Designing a minibinder against the head-to-tail stopper

A valine on a loop of the head-to-tail stopper offers a binder an oily surface, in a site that also holds a pair of arginines and a pair of phenylalanines. Every structure and binding effect described here is predicted by computation, not measured.

Target sequence: MIEQFFTWPVVVERRRGSNTRGAVFDPPTTVMCRVRMESQVATTGSGEEVVTVATASCAASTAHIPIGSRVTLPDELSGRRGEVAVAGLHDAGIPAVAHYQFQTTGGA

Starting binder, a helical protein of 74 residues: SLKEEVVEEILEEMRKKLDEEDFRFLKKYLKMIVREYGPSAKKLRKVLKILRKLSDPDEIFWLFGAFEKLVKSQ

Backbone model:
Amino acid sequence: MIEQFFTWPVVVERRRGSNTRGAVFDPPTTVMCRVRMESQVATTGSGEEVVTVATASCAASTAHIPIGSRVTLPDELSGRRGEVAVAGLHDAGIPAVAHYQFQTTGGA
Amino acid sequence: SLKEEVVEEILEEMRKKLDEEDFRFLKKYLKMIVREYGPSAKKLRKVLKILRKLSDPDEIFWLFGAFEKLVKSQ
Repeated sequence: MIEQFFTWPVVVERRRGSNTRGAVFDPPTTVMCRVRMESQVATTGSGEEVVTVATASCAASTAHIPIGSRVTLPDELSGRRGEVAVAGLHDAGIPAVAHYQFQTTGGA
Repeated sequence: SLKEEVVEEILEEMRKKLDEEDFRFLKKYLKMIVREYGPSAKKLRKVLKILRKLSDPDEIFWLFGAFEKLVKSQ
């Protein structure tokens, strides 16, 4: 399977909201993704433009990843923690190519 | 041959839509699928028809994953 050769373990902490101590996240989960290390300009859900450094694609069945979720790439790609700027289901009306996709910032 | 012509058409579409690194990888992967599983020209045309509708490199990668699954199951 092609995904066996392109799928990286990406750690995702889905954002639940914020409290007086800052952002609140769900426990980390691992999502197996194809990752492209490519800089892009993305528009966030608030309309702000940000630079993303990676685009991850994964199974269409992936549970929603809210904007602002925390993402850690595997060490082989950068090991960096970033923030989800764009996320959603992608297809061209063709089920065979449907996948979930999200884009992350570079982090610190 | 007919298969070879369809493979060349698939490669032409991929070249238009992918950067050099992705193209080289998927070319090798397509050639492996053809060598190992011998898909019919009809199946190759089906891939070409879908590929022509796609512009997103991620969709193109997932297409070839679906194609491999299809030919392995037969």

Each variant is made from the best design so far, called the parent sequence, and compared with it.

1. Problem: Binder E59, in helix 4, rests against that valine, target V97. What does E59->S do? Solution: The variant is a far better predicted binder and becomes the parent sequence. S59 still touches V97, while binder L54 gains contact with target I94, and binder P57 and D58 settle against target R36. Removing a long, charged side chain from beside the valine probably lets the helix seat more closely.

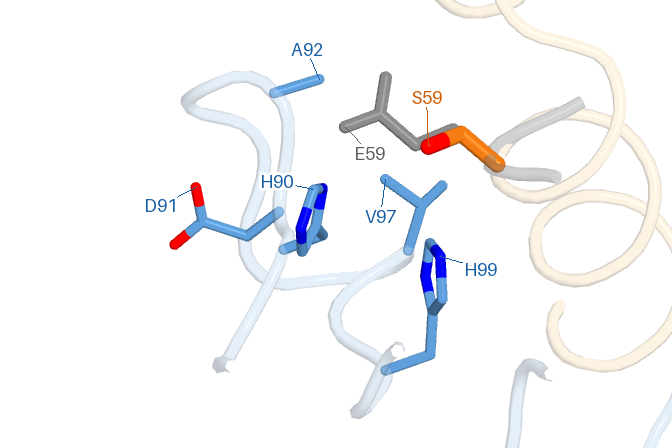
E59->S near target A92, V97 and H99, with the old side chain gray, the new one orange and target residues blue. Only one of the repeated predictions is pictured each time, with dashes for its possible hydrogen bonds; the text goes by what most predictions agree on, which may be fewer bonds.

2. Problem: Binder D58 forms salt bridges with target R34 and R36 and a hydrogen bond to Q101, and binder S59 touches V97. How do D58->N and S59->T fare together? Solution: They are predicted to impair binding severely. No reliable placement of the binder emerges. Losing the charge that faces the arginines is a plausible cause, though threonine's extra methyl group may contribute.

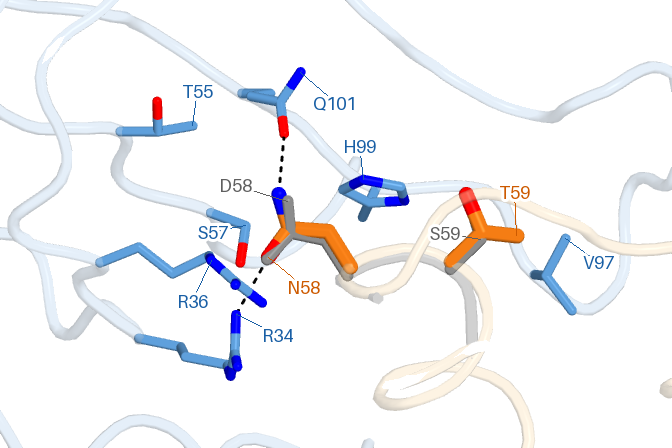
D58->N and S59->T, with target R34, R36, V97 and Q101.

3. Problem: Binder Y29, in helix 2, touches target I2 and F5. In helix 4, W62 lies against target F6, S57, C58, V97 and H99, and K72 meets target M1. What follows from Y29->H, W62->N and K72->W? Solution: This variant comes out far behind in the prediction. H29 keeps only F5, W72 has no lasting partner, and N62 keeps V97 and hydrogen-bonds to H99 but loses the rest. A polar amide may suit this largely oily patch poorly, although the changes cannot be separated.

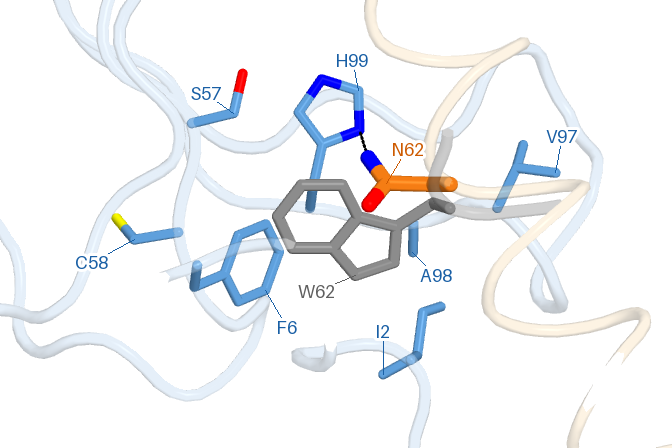
W62->N, with target F6, S57, V97 and H99.

4. Problem: Binder F25, in helix 2, leans on target F5. What is the effect of F25->E? Solution: The predicted effect is strongly negative. The binder's position becomes uncertain, so contacts cannot explain the result. This parent sequence may rely on the meeting of the two rings.

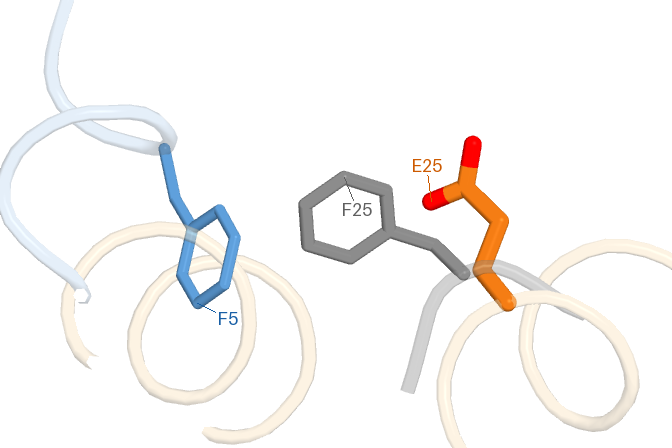
F25->E beside target F5, with the variant laid onto the parent's pose.

5. Problem: Binder D58 pairs with the target arginines, F61 lies against target F5 and R34, and K72 touches target M1. What about D58->Y, F61->Y and K72->L? Solution: The result is a much poorer predicted binder. It has no dependable binding position. Tyrosine cannot replace the aspartate's salt bridges, which may be part of the reason.

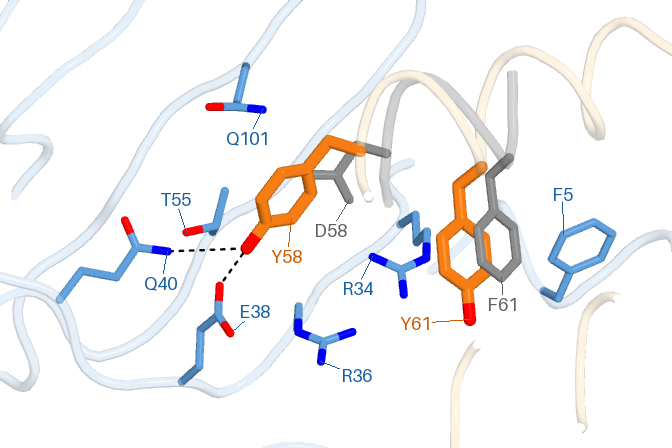
D58->Y and F61->Y, with target F5, R34, R36 and Q101.

6. Problem: Binder W62 covers the target patch around F6, V97 and H99, L63 also touches V97, and K72 meets target M1. How does the design respond to W62->T, L63->V and K72->V? Solution: Binding is predicted to be greatly impaired. The model finds no convincing complex. A hydroxyl in the oily patch could be responsible, as could several new beta-branched residues, which tend to destabilize a helix.

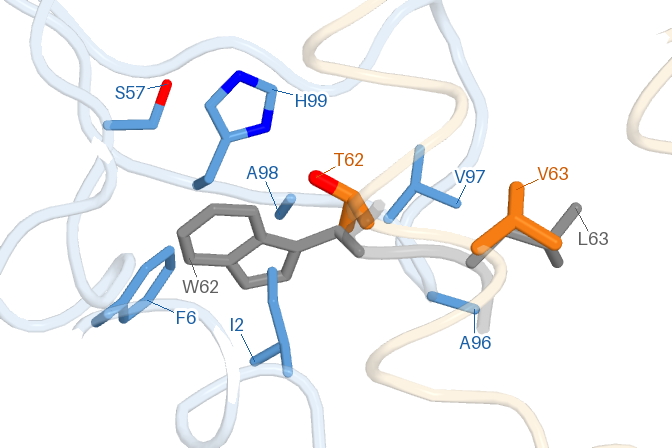
W62->T and L63->V, with target F6, V97 and H99.

7. Problem: In helix 4, binder F64 has no regular target partner and E68 only grazes target M1. Do F64->H and E68->K matter? Solution: Together they have a large negative predicted effect. H64 reaches target I2 and K68 holds no contact, while binder P57 loses target R36 and D58 loses target S57. F64 may support the binder's own fold, but neither change is tested alone.

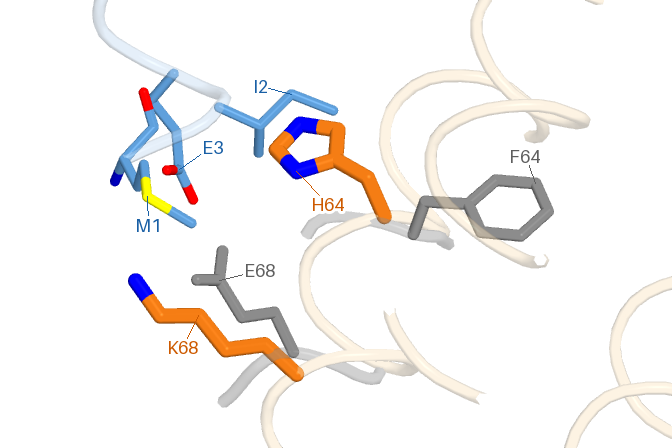
F64->H and E68->K, with target M1, I2 and E3.

8. Problem: Binder L54, in the loop before helix 4, nestles against target I94 and V97. What happens with L54->S? Solution: The prediction puts the variant far behind. S54 merely brushes target D91 and V97, and binder I50 and K53 also lose I94. Binder D56 gains hydrogen bonds to target H90 and Q101, which apparently cannot make up for the lost hydrophobic contact.

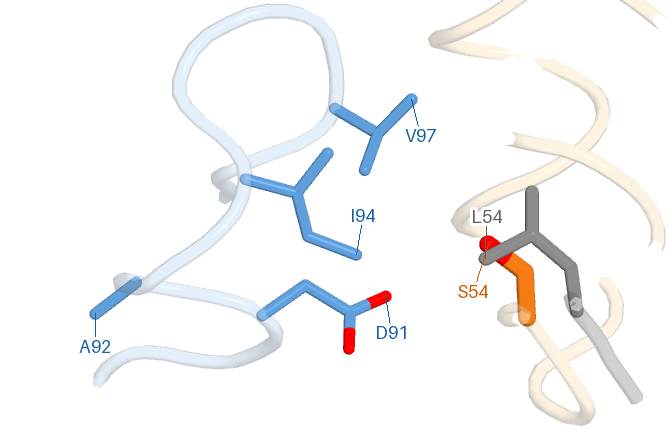
L54->S, with target D91, A92, I94 and V97.

9. Problem: Binder D58 bridges target R34 and R36 and hydrogen-bonds to Q101. What does D58->E, with the same charge and an extra carbon, do? Solution: It gives a poorer predicted binder. E58 keeps both salt bridges but hydrogen-bonds to target S57 instead of Q101. Binder F25 loses target F5, and W62 loses S57, suggesting that the longer side chain shifts the fit elsewhere.

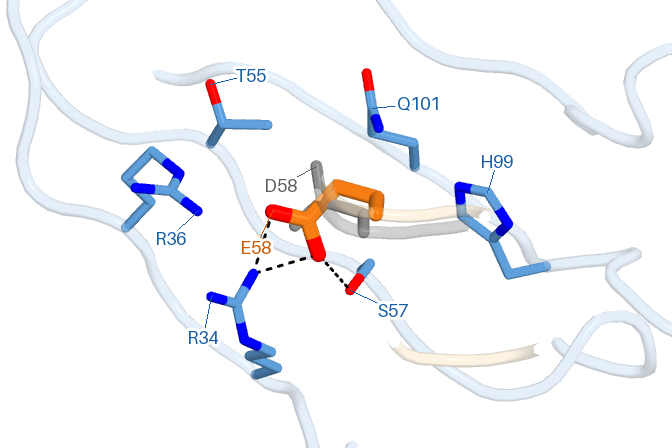
D58->E, with target R34, R36, S57 and Q101.

10. Problem: Binder P57, at the start of helix 4, touches target R36. How does P57->W fare? Solution: It is predicted to impair binding sharply. W57 lies against both R34 and R36, but neighbouring D58 loses its salt bridges to them. The bulky ring probably displaces these charge pairs, and a new bridge from binder D22 to R36 does not seem to compensate.

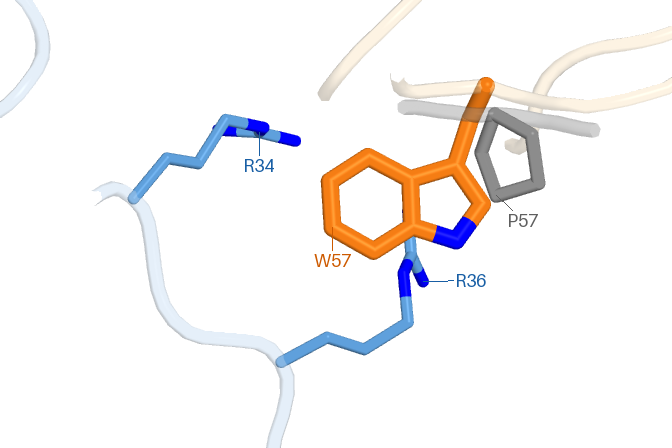
P57->W, with target R34 and R36.

11. Problem: Binder W62 contacts target F6, S57, C58, V97 and H99. What comes of W62->H alone? Solution: The variant is a far poorer predicted binder. No trustworthy arrangement of the two proteins is found. Histidine is aromatic but much more polar than tryptophan, so the patch may need hydrophobic character more than it needs a ring.

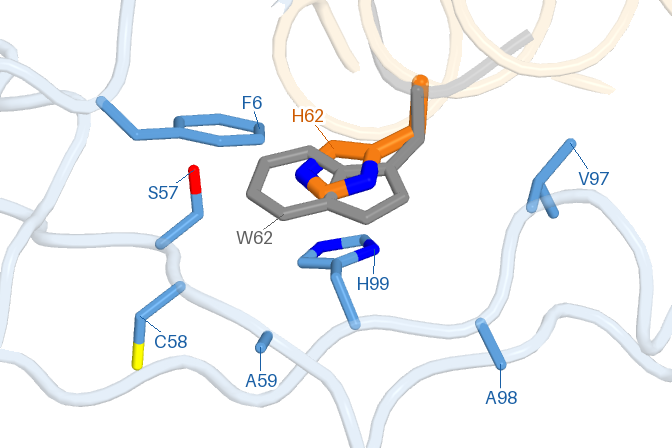
W62->H, with target F6, S57, C58, V97 and H99.

12. Problem: Binder L54 touches target I94 and V97, L63 touches V97, and A66 skims target A96. What is the outcome of L54->D, L63->Y and A66->V? Solution: The predicted effect is heavily negative. The binder cannot be placed with confidence. A charge beside I94 is a likely liability, and the larger residues at 63 and 66 may crowd the same target loop.

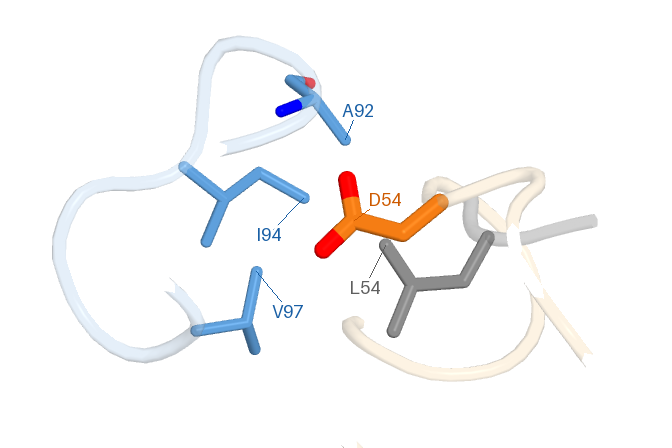
L54->D near target A92, I94 and V97, with the variant laid onto the parent's pose.

13. Problem: Binder F25 and F61 both touch target F5, F61 also meets target R34, and S59 sits by target V97. Where do F25->L, S59->Y and F61->E leave the design? Solution: It falls far behind in the prediction. Its position on the target is unresolved. Losing both rings beside F5 could account for this, as could the added bulk at 59.

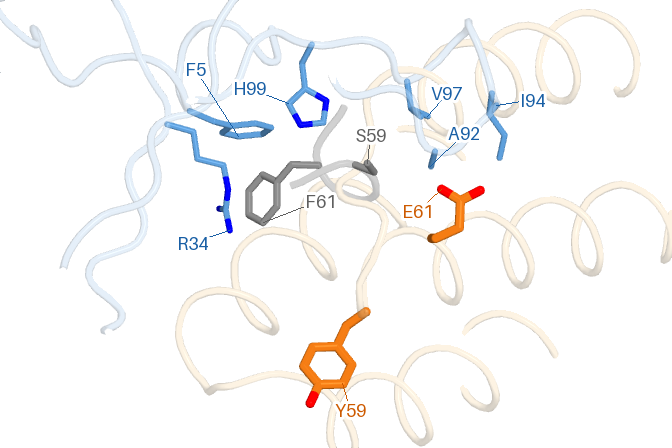
F61->E and S59->Y near target F5, R34 and V97, with the variant laid onto the parent's pose.

14. Problem: The ring of binder F61 spans target F5 and R34. What does F61->A do by itself? Solution: The change is predicted to impair binding greatly. No well-defined complex remains. Alanine's methyl group is presumably too small to replace a flat ring against the phenylalanine and arginine.

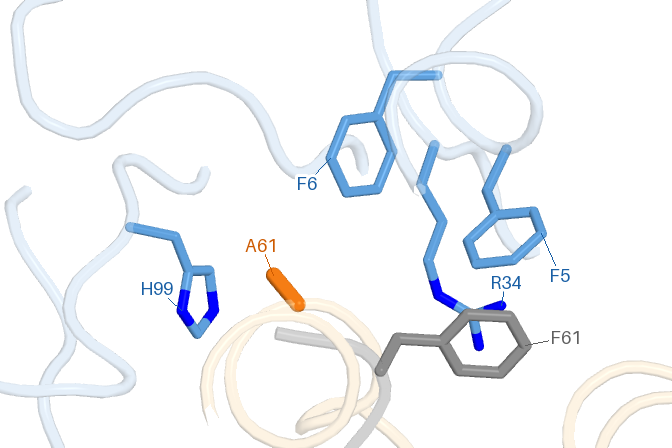
F61->A near target F5, F6 and R34, with the variant laid onto the parent's pose.

15. Problem: Binder F25 touches target F5, W62 occupies the patch around target F6, and E68 grazes target M1. How do F25->E, W62->V and E68->K perform in combination? Solution: The variant comes out ahead in the prediction and becomes the parent sequence. V62 touches target I2, F6, V97 and H99, E25 still meets F5, and K68 has no stable partner. Binder L26 gains F5, and Y29 gains target Q4. Valine may suit the patch because it is nonpolar, unlike asparagine, threonine or histidine. F25->E is harmful alone in variant 4, so its effect appears to depend on the accompanying changes, and none can take sole credit.

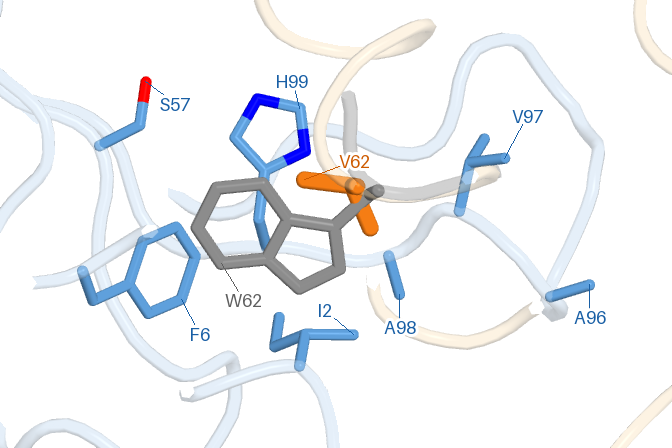
W62->V, with target I2, F6, V97 and H99.

16. Problem: Binder V7, in helix 1, makes no consistent target contact, and Y29 lies against target Q4 and F5. What do V7->A and Y29->F bring? Solution: They are predicted to improve binding, and both are kept. F29 retains Q4 and F5, and binder K68 gains a hydrogen bond to Q4. The tyrosine hydroxyl seems dispensable, but the contacts do not show which change helps.

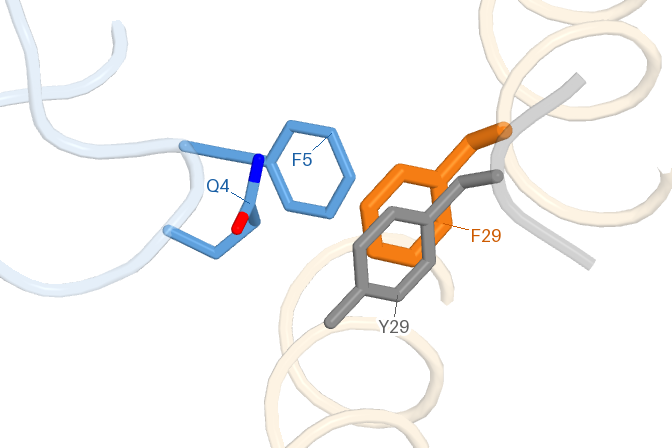
Y29->F, with target Q4 and F5.

Variant 16 is the best design overall and a far better predicted binder than the start. It carries V7->A, F25->E, Y29->F, E59->S, W62->V and E68->K.

Final sequence: SLKEEVAEEILEEMRKKLDEEDFRELKKFLKMIVREYGPSAKKLRKVLKILRKLSDPDSIFVLFGAFKKLVKSQ

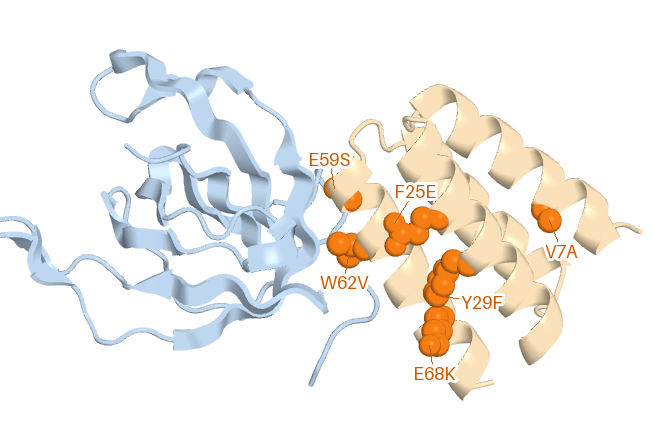
The whole final complex, with the target pale blue, the binder pale orange and the side chains that differ from the start as orange spheres.

The predictions favor an interface carried by binder helix 4 and the loop before it. They prefer a short acid at 58 facing target R34 and R36, with compact proline at 57 and small, uncharged serine at 59. Around these they favor hydrophobic side chains: leucine at 54 against target I94 and V97, phenylalanine at 61 against target F5 and R34, and a nonpolar residue at 62, not necessarily large, against target F6, V97 and H99. In the best design, binder L63 adds cover for V97, and L26 and F29 for F5.

The predictions disfavor polar residues at 54 or 62, a bulky ring at 57, a lengthened or neutralized acid at 58, and loss of the ring at 61. They also suggest judging a change in its context, since one that hurts alone can be part of a better predicted combination.